Researcher: The target is the bacterial endolytic transglycosylase MltG: MVKKLPVDQQKDLSLHQIVTLASIIEKETGAAYERPFIAGVFLNRLQKKMRLQSDPTVIYGIEGFNGNITKNDLRRPTPYNTYVISGLPPGPICSPGKEALEAVLFPAETRALYFVSRNDGTHTFSNSLKEHNRAVRKYQKRVKRENKK

The starting antibody Fv, numbered sequentially along each chain, is: VH: QVQLLESGGKLVKPGGSLRLSCAASGFNIDDFSFIWIRQAPGKGLEWISYIRTMINFAIYADSLMGRFTISRDNAKNSLYLQMNSLRTEDTAVYYCARGAAIEYVGLFYVPTIAHWGQGTLVTVSS VL: DIVMTQSPLSLPVTPGEPASISCRSSQSLLDPLLGAQLEWYLQKPGQSPQLLIYLASKRDSGVPDRFSGSGSGTDFTLKISRVEAEDAGVYYCMQHRPRQRTFGGGTKVEIK

This is the structural model for those sequences.
């Protein structure tokens, strides 16, 4: 059972923000067992005041999305685009499932700040941009996926 | 050094309420996860609830039926357990514990329960 | 929900002799990235519990090497190669798959 805490000072994520983050995790592709690790990356980025840089949040703002995210799409200043805004979008980008919500509530403990698809339903994680860019070149034929930092 | 000190345990009548405190010293509670665990006299350990950093929501054991509420006050570096509608089966020593993360594989950590308070006794009796 | 079953419930041991404690889970505790999500705790008389083993087989800092853990995804064993008087207490296994923590019922080790 999940329940909002009665707190004197609110410095943590609200329920709305938890659901918003879970909606982003729901739209990230990957193996179900990796969702807590993806959640861990996003929570680390929020703690370090890094932009989330999540492709699903860019796609959500695109009417008539054709399957390709362009450099202009990444720069488009929509309220949801986490390549542009700091922190979480104003609200969820989908209805998150139980497993995505649980991944936010029980994230993996990690220092990872980046992840990139290995194109087999799993991801490679890293904590430096240099290592991330190396992984992008290894697993992605197009450079755009490196921006998940 | 790292210390957790539970307090507030006492004798309470059935149907009553009680608030337990867990004062942390040697570290900032906003950087860690916390667990409340209880142990009825002569019985085993039972986890009650879990709360982590950056999330102001807790997960509770279903057996508590919504009667307990954990909270965090970062300014006072303290955790609380509000217990309502107390029953005789709630009689136990209540522990506050800090989650610890042990490095396992480079970037990943394994959570454990490495720092326990001494516990505070709650007795629910007529 | 995951059920954790320990055996034996009580284990009288002569000092210097080995001891073996079994823990079985109703579901696999193996995480593909983190390994076996199984820990062992010791609660000595009058004390709060202390961590002994994590990841089924790794000793926490300061734990004597007479303690060893082993196991598969559902069947786990804690061994004490030579029991000492200070090892008396109740041993608990615990699983921590993401949603909850579940303790085994405990094994009371008594020094005879």
């Amino acid at each position: 059972m999940v329940k909002k805490l009665p707190v004197d000072q609110q410095k943590d994520l609200s329920l709305h923000q938890i659901v918003t983050l879970a909606s982003i995790i729901e739209k990230e592709t990957g193996a179900a067992y990796e969702r807590p690790f993806i959640a861990g990356v996003f929570l680390n980025r929020l703690q370090k005041k890094m932009r989330l840089q999540s492709d699903p949040t860019v796609i959500y703002g695109i009417e008539g999305f054709n399957g390709n995210i362009t450099k202009n799409d990444l720069r488009r200043p929509t309220p949801y685009n986490t390549y542009v805004i700091s922190g979480l979008p104003p609200g969820p980008i989908c209805s998150p499932g139980k497993e995505a919500l649980e991944a936010v509530l029980f994230p993996a403990e990690t220092r990872a700040l980046y992840f990139v698809s290995r194109n087999d339903g799993t991801h490679t994680f890293s904590n430096s941009l240099k290592e991330h860019n190396r992984a992008v070149r290894k697993y992605q034929k197009r450079v755009k996926r490196e921006n998940k930092k | 050094q790292v210390q957790l000190l539970e307090s507030g345990g006492k004798l309470v009548k059935p149907g009553g309420s009680l608030r337990l405190s867990c004062a942390a010293s040697g570290f900032n509670i906003d950087d860690f996860s916390f667990i409340w665990i209880r142990q009825a006299p002569g019985k085993g350990l039972e986890w009650i609830s879990y709360i982590r950093t950056m999330i102001n929501f807790a997960i509770y054991a279903d057996s508590l039926m919504g009667r307990f509420t954990i909270s965090r006050d970062n300014a006072k570096n303290s955790l609380y357990l509000q217990m309502n509608s107390l029953r005789t089966e709630d009689t136990a020593v209540y522990y506050c514990a800090r989650g610890a993360a042990i490095e396992y594989v480079g970037l990943f950590y394994v959570p454990t329960i490495a720092h326990w308070g001494q516990g505070t006794l709650v007795t629910v009796s007529s | 929900d995951i059920v954790m079953t320990q055996s034996p419930l009580s284990l009288p041991v002569t000092p210097g002799e080995p001891a073996s404690i079994s823990c079985r889970s109703s579901q696999s505790l193996l995480d593909p990235l983190l390994g076996a999500q199984l820990e062992w705790y010791l609660q000595k008389p009058g004390q709060s519990p202390q961590l002994l083993i994590y990841l089924a087989s790794k000793r926490d800092s300061g734990v004597p090497d007479r303690f060893s853990g082993s196991g598969s995804g559902t069947d786990f064993t804690l061994k004490i190669s030579r029991v000492e008087a200070e090892d008396a207490g109740v041993y608990y296994c615990m699983q921590h798959r993401p949603r909850q923590r579940t303790f085994g019922g405990g094994t009371k080790v008594e020094i005879k």

Modeller: All structures and outcomes here are computed predictions, untested by experiment.

Researcher: With H: for the heavy chain, L: for the light and no prefix for the target, what does H:M54R/L:L33I do?

Modeller: It is predicted to be very helpful, and both edits are kept. In CDR-H2, H:Met54 makes a backbone hydrogen bond with Leu13 and rests against Gln47, whereas the arginine only grazes Lys11 and Asp12. In CDR-L1, L:Ile33 meets Tyr33 and Phe37 as the leucine does. H:Arg52 gains contact with Phe106, and H:Arg72 loses its salt bridge to Asp12. These contacts do not explain so large a gain.

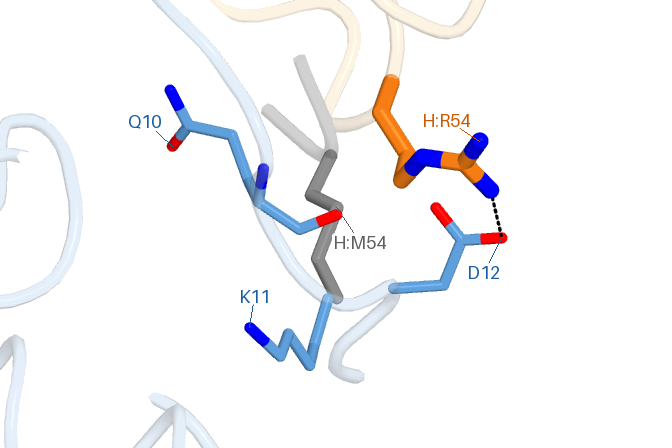
H:M54R near Gln10, Lys11 and Asp12, with the old binder laid onto the new pose, the old side chain gray, the new orange and target residues blue. In every panel, a dashed line is a polar contact in that particular model; the text follows the consensus of the predictions, so the two can differ.

Researcher: What about H:I55F/H:G106P?

Modeller: That pair is predicted to be very harmful. Beforehand, H:Ile55 brushes Ile18 and Leu105, and the backbone of H:Gly106 in CDR-H3 hydrogen-bonds to Arg111. The variant has no reliable placement on the target. Proline's rigid ring may distort the loop, but this pair cannot separate the two edits.

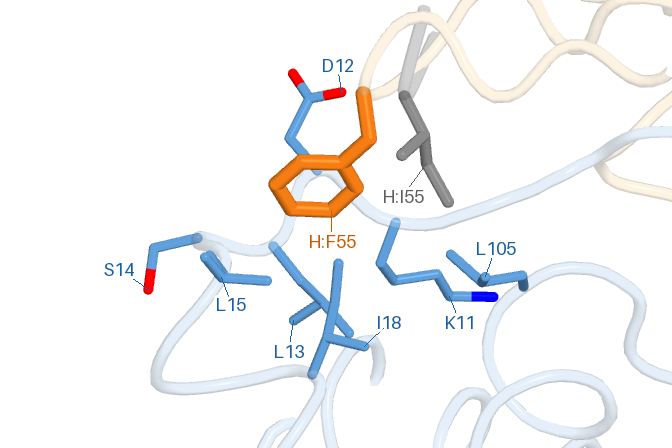
H:I55F overlaid on the earlier pose, near Leu13, Ile18 and Leu105.

Researcher: How does H:D31Y/H:F108E/H:Y109I fare?

Modeller: It too is predicted to be very harmful, leaving the pose uncertain. H:Asp31 has no steady contact, but H:Phe108 lies against Phe37, Thr110 and Phe125, and H:Tyr109 runs along Glu109, Thr110 and Arg111. Putting a carboxylate among aromatic rings is a plausible cost, though it is not isolated here.

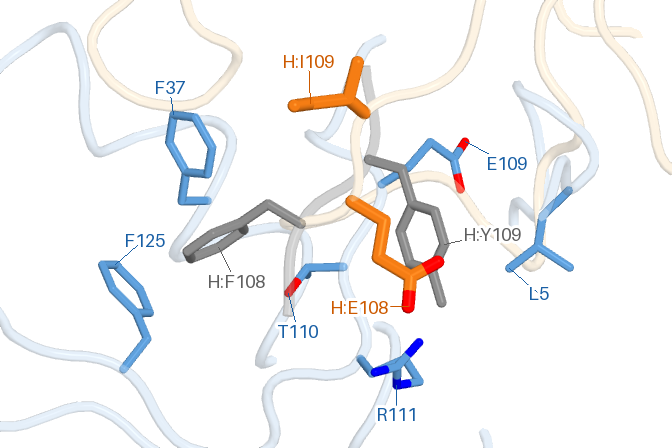
H:F108E/H:Y109I overlaid on the earlier pose, near Phe37, Glu109, Arg111 and Phe125.

Researcher: And H:L107K/L:P32L/L:Y54M?

Modeller: The prediction is very harmful, with no dependable complex. H:Leu107 hydrogen-bonds through its backbone to Thr110 and Arg111 and rests on Phe125, Ser126 and Asn127. L:Pro32 touches Tyr33, while framework L:Tyr54 has no lasting contact. A charged lysine may suit the leucine's site poorly, but either light-chain edit could contribute.

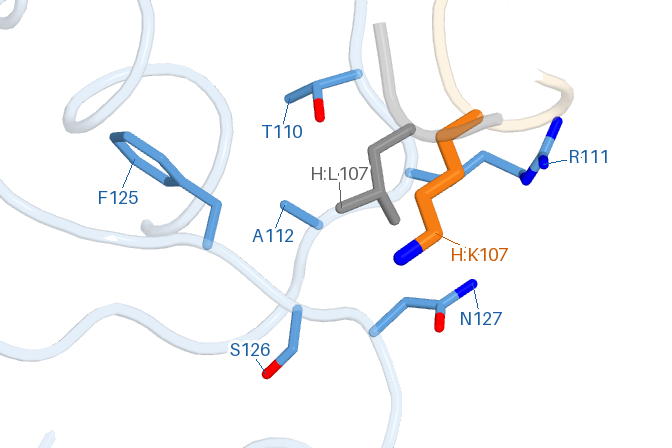
H:L107K overlaid on the earlier pose, beside Thr110, Arg111 and Phe125.

Researcher: What happens with H:I55F/H:A101L/H:Y109F?

Modeller: This variant is predicted to be helpful and becomes the best design so far. The pose shifts, and H:Phe55 settles against Asp12, Leu13, Ile18 and Leu105, where isoleucine makes only glancing contact. H:Leu101 reaches Val7 and Glu109, whereas alanine scarcely meets Glu109. H:Phe109 loses the tyrosine's hydrogen bond to Arg111, keeps its packing and backbone bond with Glu109, and adds Leu5. Fuller hydrophobic packing probably helps, though the credit is shared.

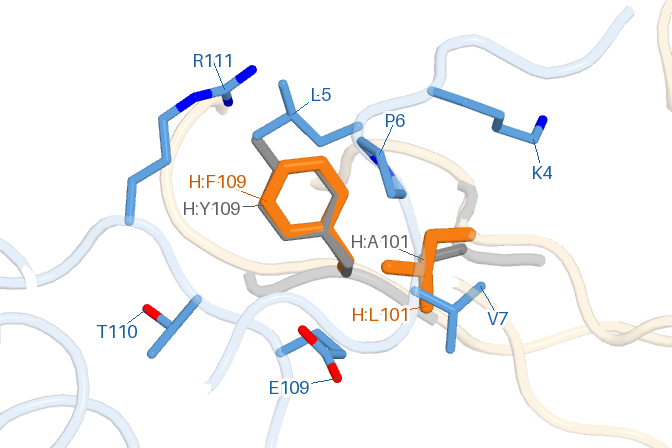
H:A101L/H:Y109F with Leu5, Val7, Glu109, Thr110 and Arg111.

Researcher: What does H:R52N do on that background?

Modeller: It is predicted to be helpful and is carried forward. H:Arg52 forms a salt bridge with Glu109 and a hydrogen bond to the Pro107 backbone. Asparagine bonds to the Leu105 backbone instead, still touching Phe106. As the pose shifts, H:Asp31 leaves Pro6, H:Asp30 and H:Thr53 gain backbone hydrogen bonds to Lys11, and H:Asp30 also pairs with its charge. The shorter side chain may let the loops seat better.

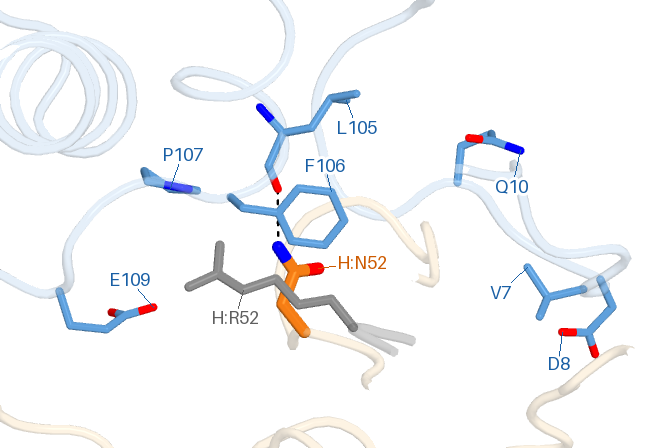
H:R52N with Leu105, Phe106, Pro107 and Glu109.

Researcher: And H:V105N?

Modeller: It is predicted to be harmless but brings no gain, so valine stays. Neither residue steadily touches the target from this CDR-H3 position, which may explain the tolerance. Elsewhere, H:Phe55 trades Asp12 for Gln10, and H:Asn56 loses Val7.

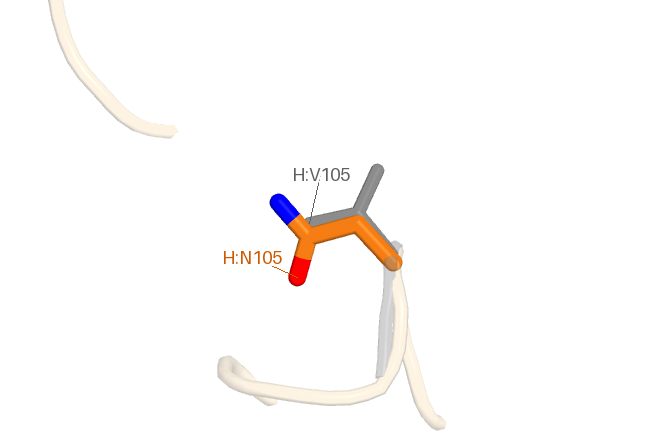
H:V105N, with no target residue near enough to draw.

Researcher: How about H:F55P/H:L101V/L:D31Y?

Modeller: Together they are predicted to be very harmful, and no trustworthy pose emerges. In the best design so far, H:Phe55 contacts Asp12 and a hydrophobic patch of Leu13, Ile18, Leu43, Val104 and Leu105. H:Leu101 touches Glu109, and L:Asp31 skims Phe37. Proline removes the aromatic ring and constrains the backbone, making it a likely but unproven cause.

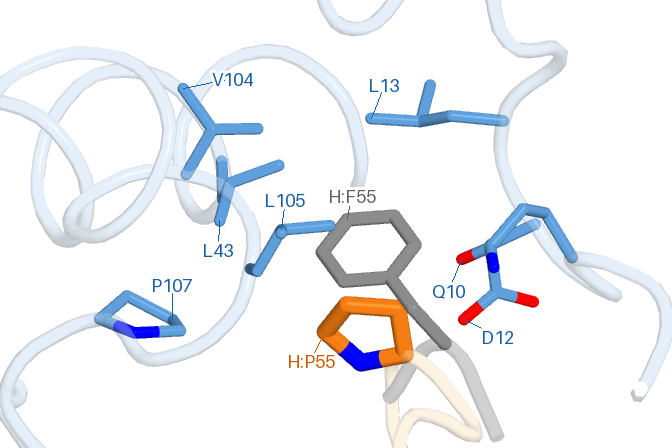
H:F55P with Leu13, Leu43, Val104 and Leu105.

Researcher: What comes of H:D30S/H:F57S?

Modeller: The pair is predicted to be harmless, about level with the best design so far, and is not kept. H:Ser30 in CDR-H1 gives up the aspartate's bonds to Lys11. H:Ser57 retains Leu105 and Phe106 but loses the ring's contacts with Val2, Lys3 and Lys4. The pose shifts, with H:Thr53 releasing Lys11 and H:Asn56 releasing Val7 and Gln9. These contacts appear dispensable here.

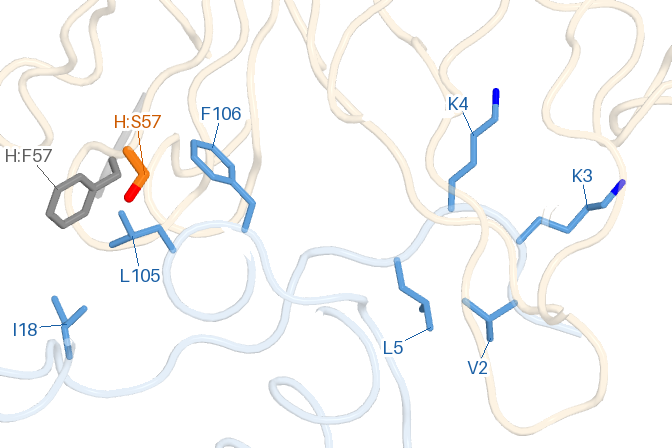
H:F57S with Val2, Lys3, Lys4, Leu105 and Phe106.

Researcher: And H:I102F?

Modeller: That edit is predicted to be harmful, so isoleucine stays. Neither side chain has a steady target contact. H:Phe55 loses Asp12, while H:Arg54 gains a salt bridge to Glu109 and H:Asp62 a hydrogen bond to the Met1 backbone. The contacts leave the decline unexplained, though the bulkier ring might disturb CDR-H3.

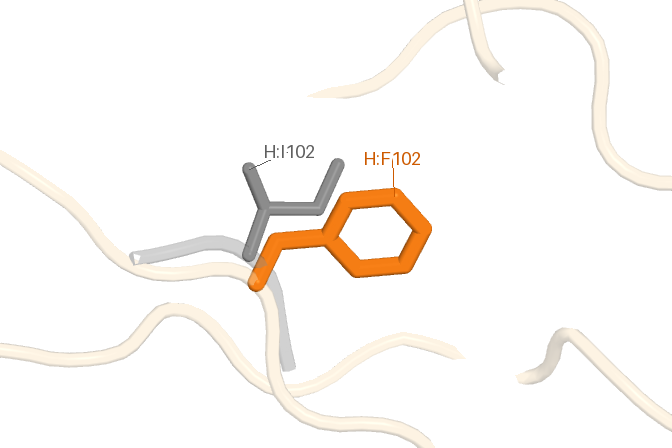
H:I102F, with no target residue within drawing range.

Researcher: What about H:N56Q/L:L34Q?

Modeller: Very harmful, according to the prediction. H:Asn56 pairs backbone to backbone with Leu5, touches Leu5 and Val7, and hydrogen-bonds to the Gln9 backbone. Glutamine holds none of these, and the H:Asp30 and H:Thr53 hydrogen bonds to Lys11 also go. L:Gln34 still meets Phe37 as leucine does. That points toward H:N56Q, perhaps too long for its site, without clearing the light-chain edit.

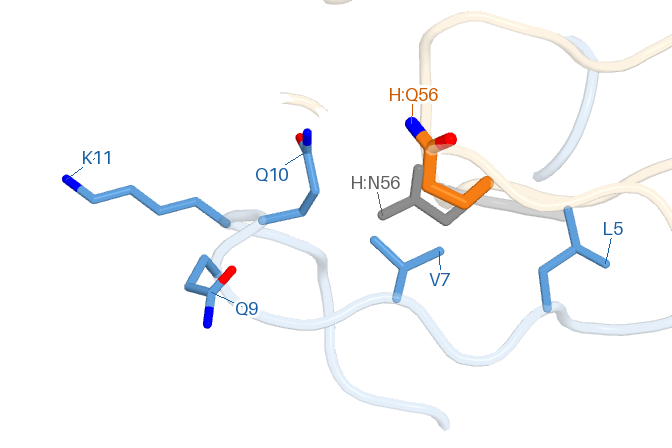
H:N56Q with Leu5, Val7 and Gln9.

Researcher: How does H:N52H/H:F108H/L:R99K turn out?

Modeller: It is predicted to be very harmful. The pose moves, and neither histidine keeps a steady contact, so H:Asn52's hold on Leu105 and Phe106 and H:Phe108's on Phe37, Thr110 and Phe125 are lost. In CDR-L3, L:Arg99 contacts Glu102 and Phe106, while the lysine merely brushes Asn66. With the interface so rearranged, no single edit can be blamed.

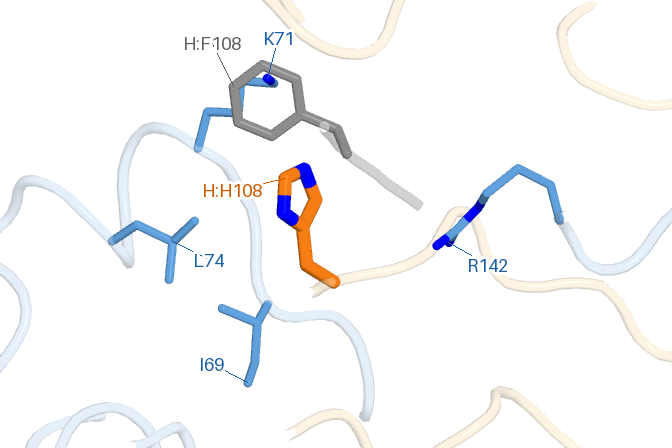
H:F108H, with the old binder laid onto the new pose, near Ile69, Lys71, Leu74 and Arg142.

Researcher: And H:D30N/H:F57E/H:L107G?

Modeller: This combination is also predicted to be very harmful. In a shifted pose, H:Asn30 loses Lys11, and H:Glu57 loses Val2 through Lys4. H:Gly107 keeps the backbone bonds to Thr110 and Arg111 but lacks leucine's packing against Ala112, Phe125, Ser126 and Asn127. Since serines are tolerated at the other two positions, the missing leucine is a reasonable suspect, although the new charge on H:Glu57 could matter too.

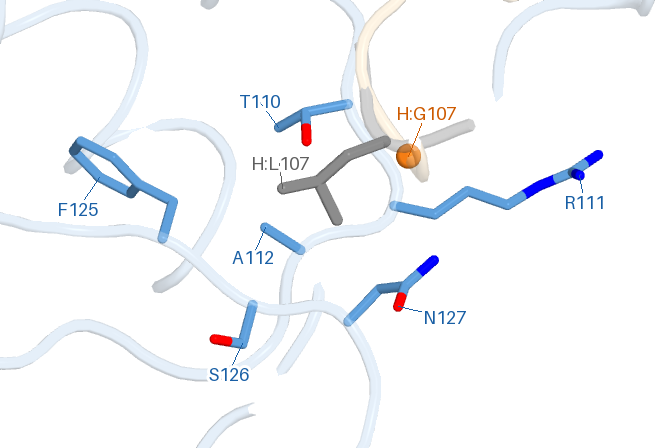
H:L107G with Thr110, Arg111, Ala112, Phe125, Ser126 and Asn127.

Researcher: What does L:R101Y do?

Modeller: Alone, it is predicted to be very harmful, and the binder cannot be placed reliably. L:Arg101 in CDR-L3 has no steady target contact, so the interface offers no explanation. It might support loop shape or the pairing of the chains.

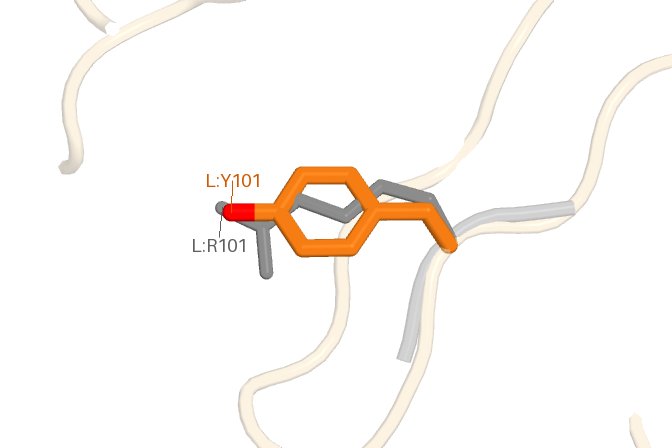
L:R101Y overlaid on the earlier pose, with no target residue close enough to show.

Researcher: How about H:I51R/H:G106S/H:F109G?

Modeller: These edits are predicted to be very harmful, leaving no settled pose. Beforehand, H:Ile51 rests on Leu5, H:Gly106 bonds to Arg111, and H:Phe109 lies along Glu109 through Arg111. A charge beside Leu5, a less adaptable backbone at H:Ser106 and the loss of the ring could each contribute.

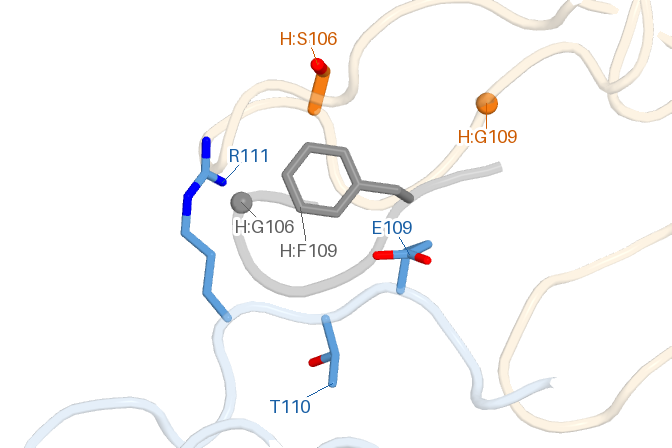
H:G106S/H:F109G overlaid on the earlier pose, beside Glu109, Thr110 and Arg111.

Researcher: And H:G106P by itself?

Modeller: It is predicted to be very harmful, again without a credible pose. Glycine's backbone bonds to Arg111, and proline, with restricted angles and no amide hydrogen, probably cannot reproduce that geometry. This edit could account for the earlier H:I55F/H:G106P result, especially as H:Phe55 belongs to an improved variant.

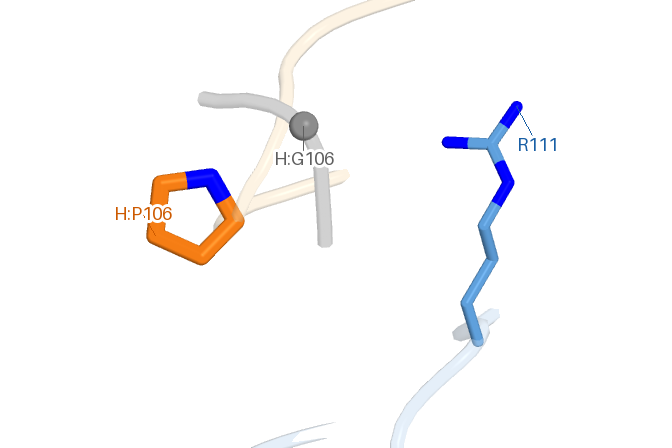
H:G106P overlaid on the earlier pose, beside Arg111.

Researcher: What about L:R99K alone?

Modeller: It is predicted to be harmless, with no advantage, so arginine stays. Lysine preserves the salt bridge to Glu102 and the packing against Glu102 and Phe106, suggesting either positive side chain serves. H:Asp30 loses its hydrogen bond to Lys11, and H:Asn56 loses Val7. The result shifts suspicion in H:N52H/H:F108H/L:R99K toward the histidines.

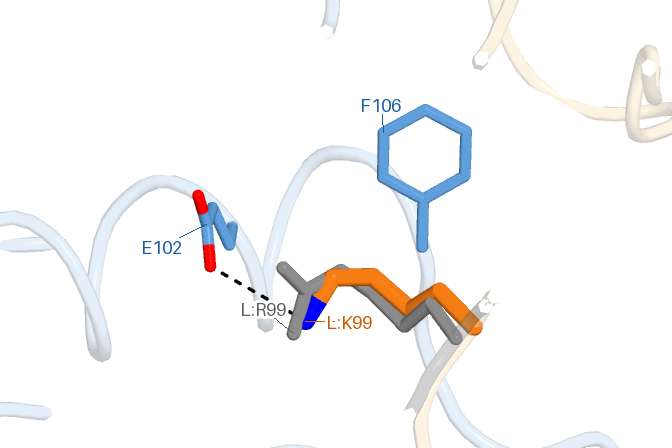
L:R99K with Glu102 and Phe106.

Researcher: Which design is best overall?

Modeller: The one carrying H:R52N/H:M54R/H:I55F/H:A101L/H:Y109F/L:L33I, which is predicted to be far better than the start and has a confidently modelled interface: VH: QVQLLESGGKLVKPGGSLRLSCAASGFNIDDFSFIWIRQAPGKGLEWISYINTRFNFAIYADSLMGRFTISRDNAKNSLYLQMNSLRTEDTAVYYCARGALIEYVGLFFVPTIAHWGQGTLVTVSS VL: DIVMTQSPLSLPVTPGEPASISCRSSQSLLDPILGAQLEWYLQKPGQSPQLLIYLASKRDSGVPDRFSGSGSGTDFTLKISRVEAEDAGVYYCMQHRPRQRTFGGGTKVEIK

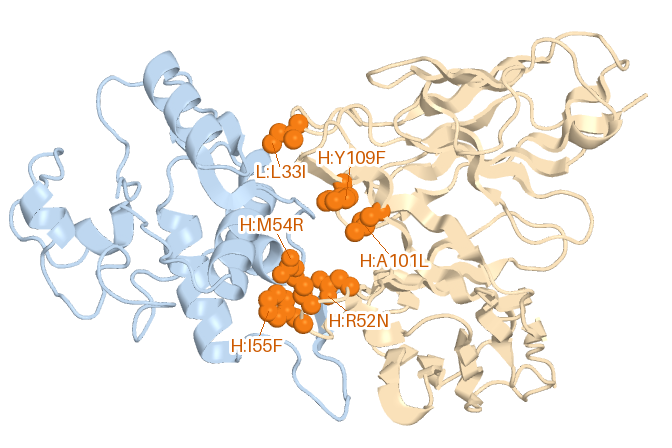
The whole final complex, with the target pale blue, the binder pale orange and side chains that differ from the start as orange spheres.

Researcher: What does this target want from a binder?

Modeller: The predictions favor backbone pairing supported by hydrophobic packing. H:Asn56, H:Ala58 and H:Tyr60 pair with Leu5, Lys3 and Met1, while CDR-H3 follows Glu109 through Arg111. They favor a small polar H:Asn52 by the Leu105 backbone, glycine at H:Gly106, and arginine or lysine at L:99 opposite Glu102. Grouped edits suggest, less firmly, an aromatic H:Phe55 in the patch around Leu13 and Leu105, a compact H:Asn56, nonpolar H:Leu107 and H:Phe108 against Phe125, and a ring at H:109.

They argue against proline at H:106 and, tentatively, against charged or much smaller replacements from H:Leu107 through H:Phe109. The Lys11 contacts and the H:Phe57 ring seem optional. A position without target contact is not necessarily free to change: H:Val105 tolerates asparagine, but aromatic replacements of H:Ile102 and L:Arg101 are predicted to be harmful, the latter severely.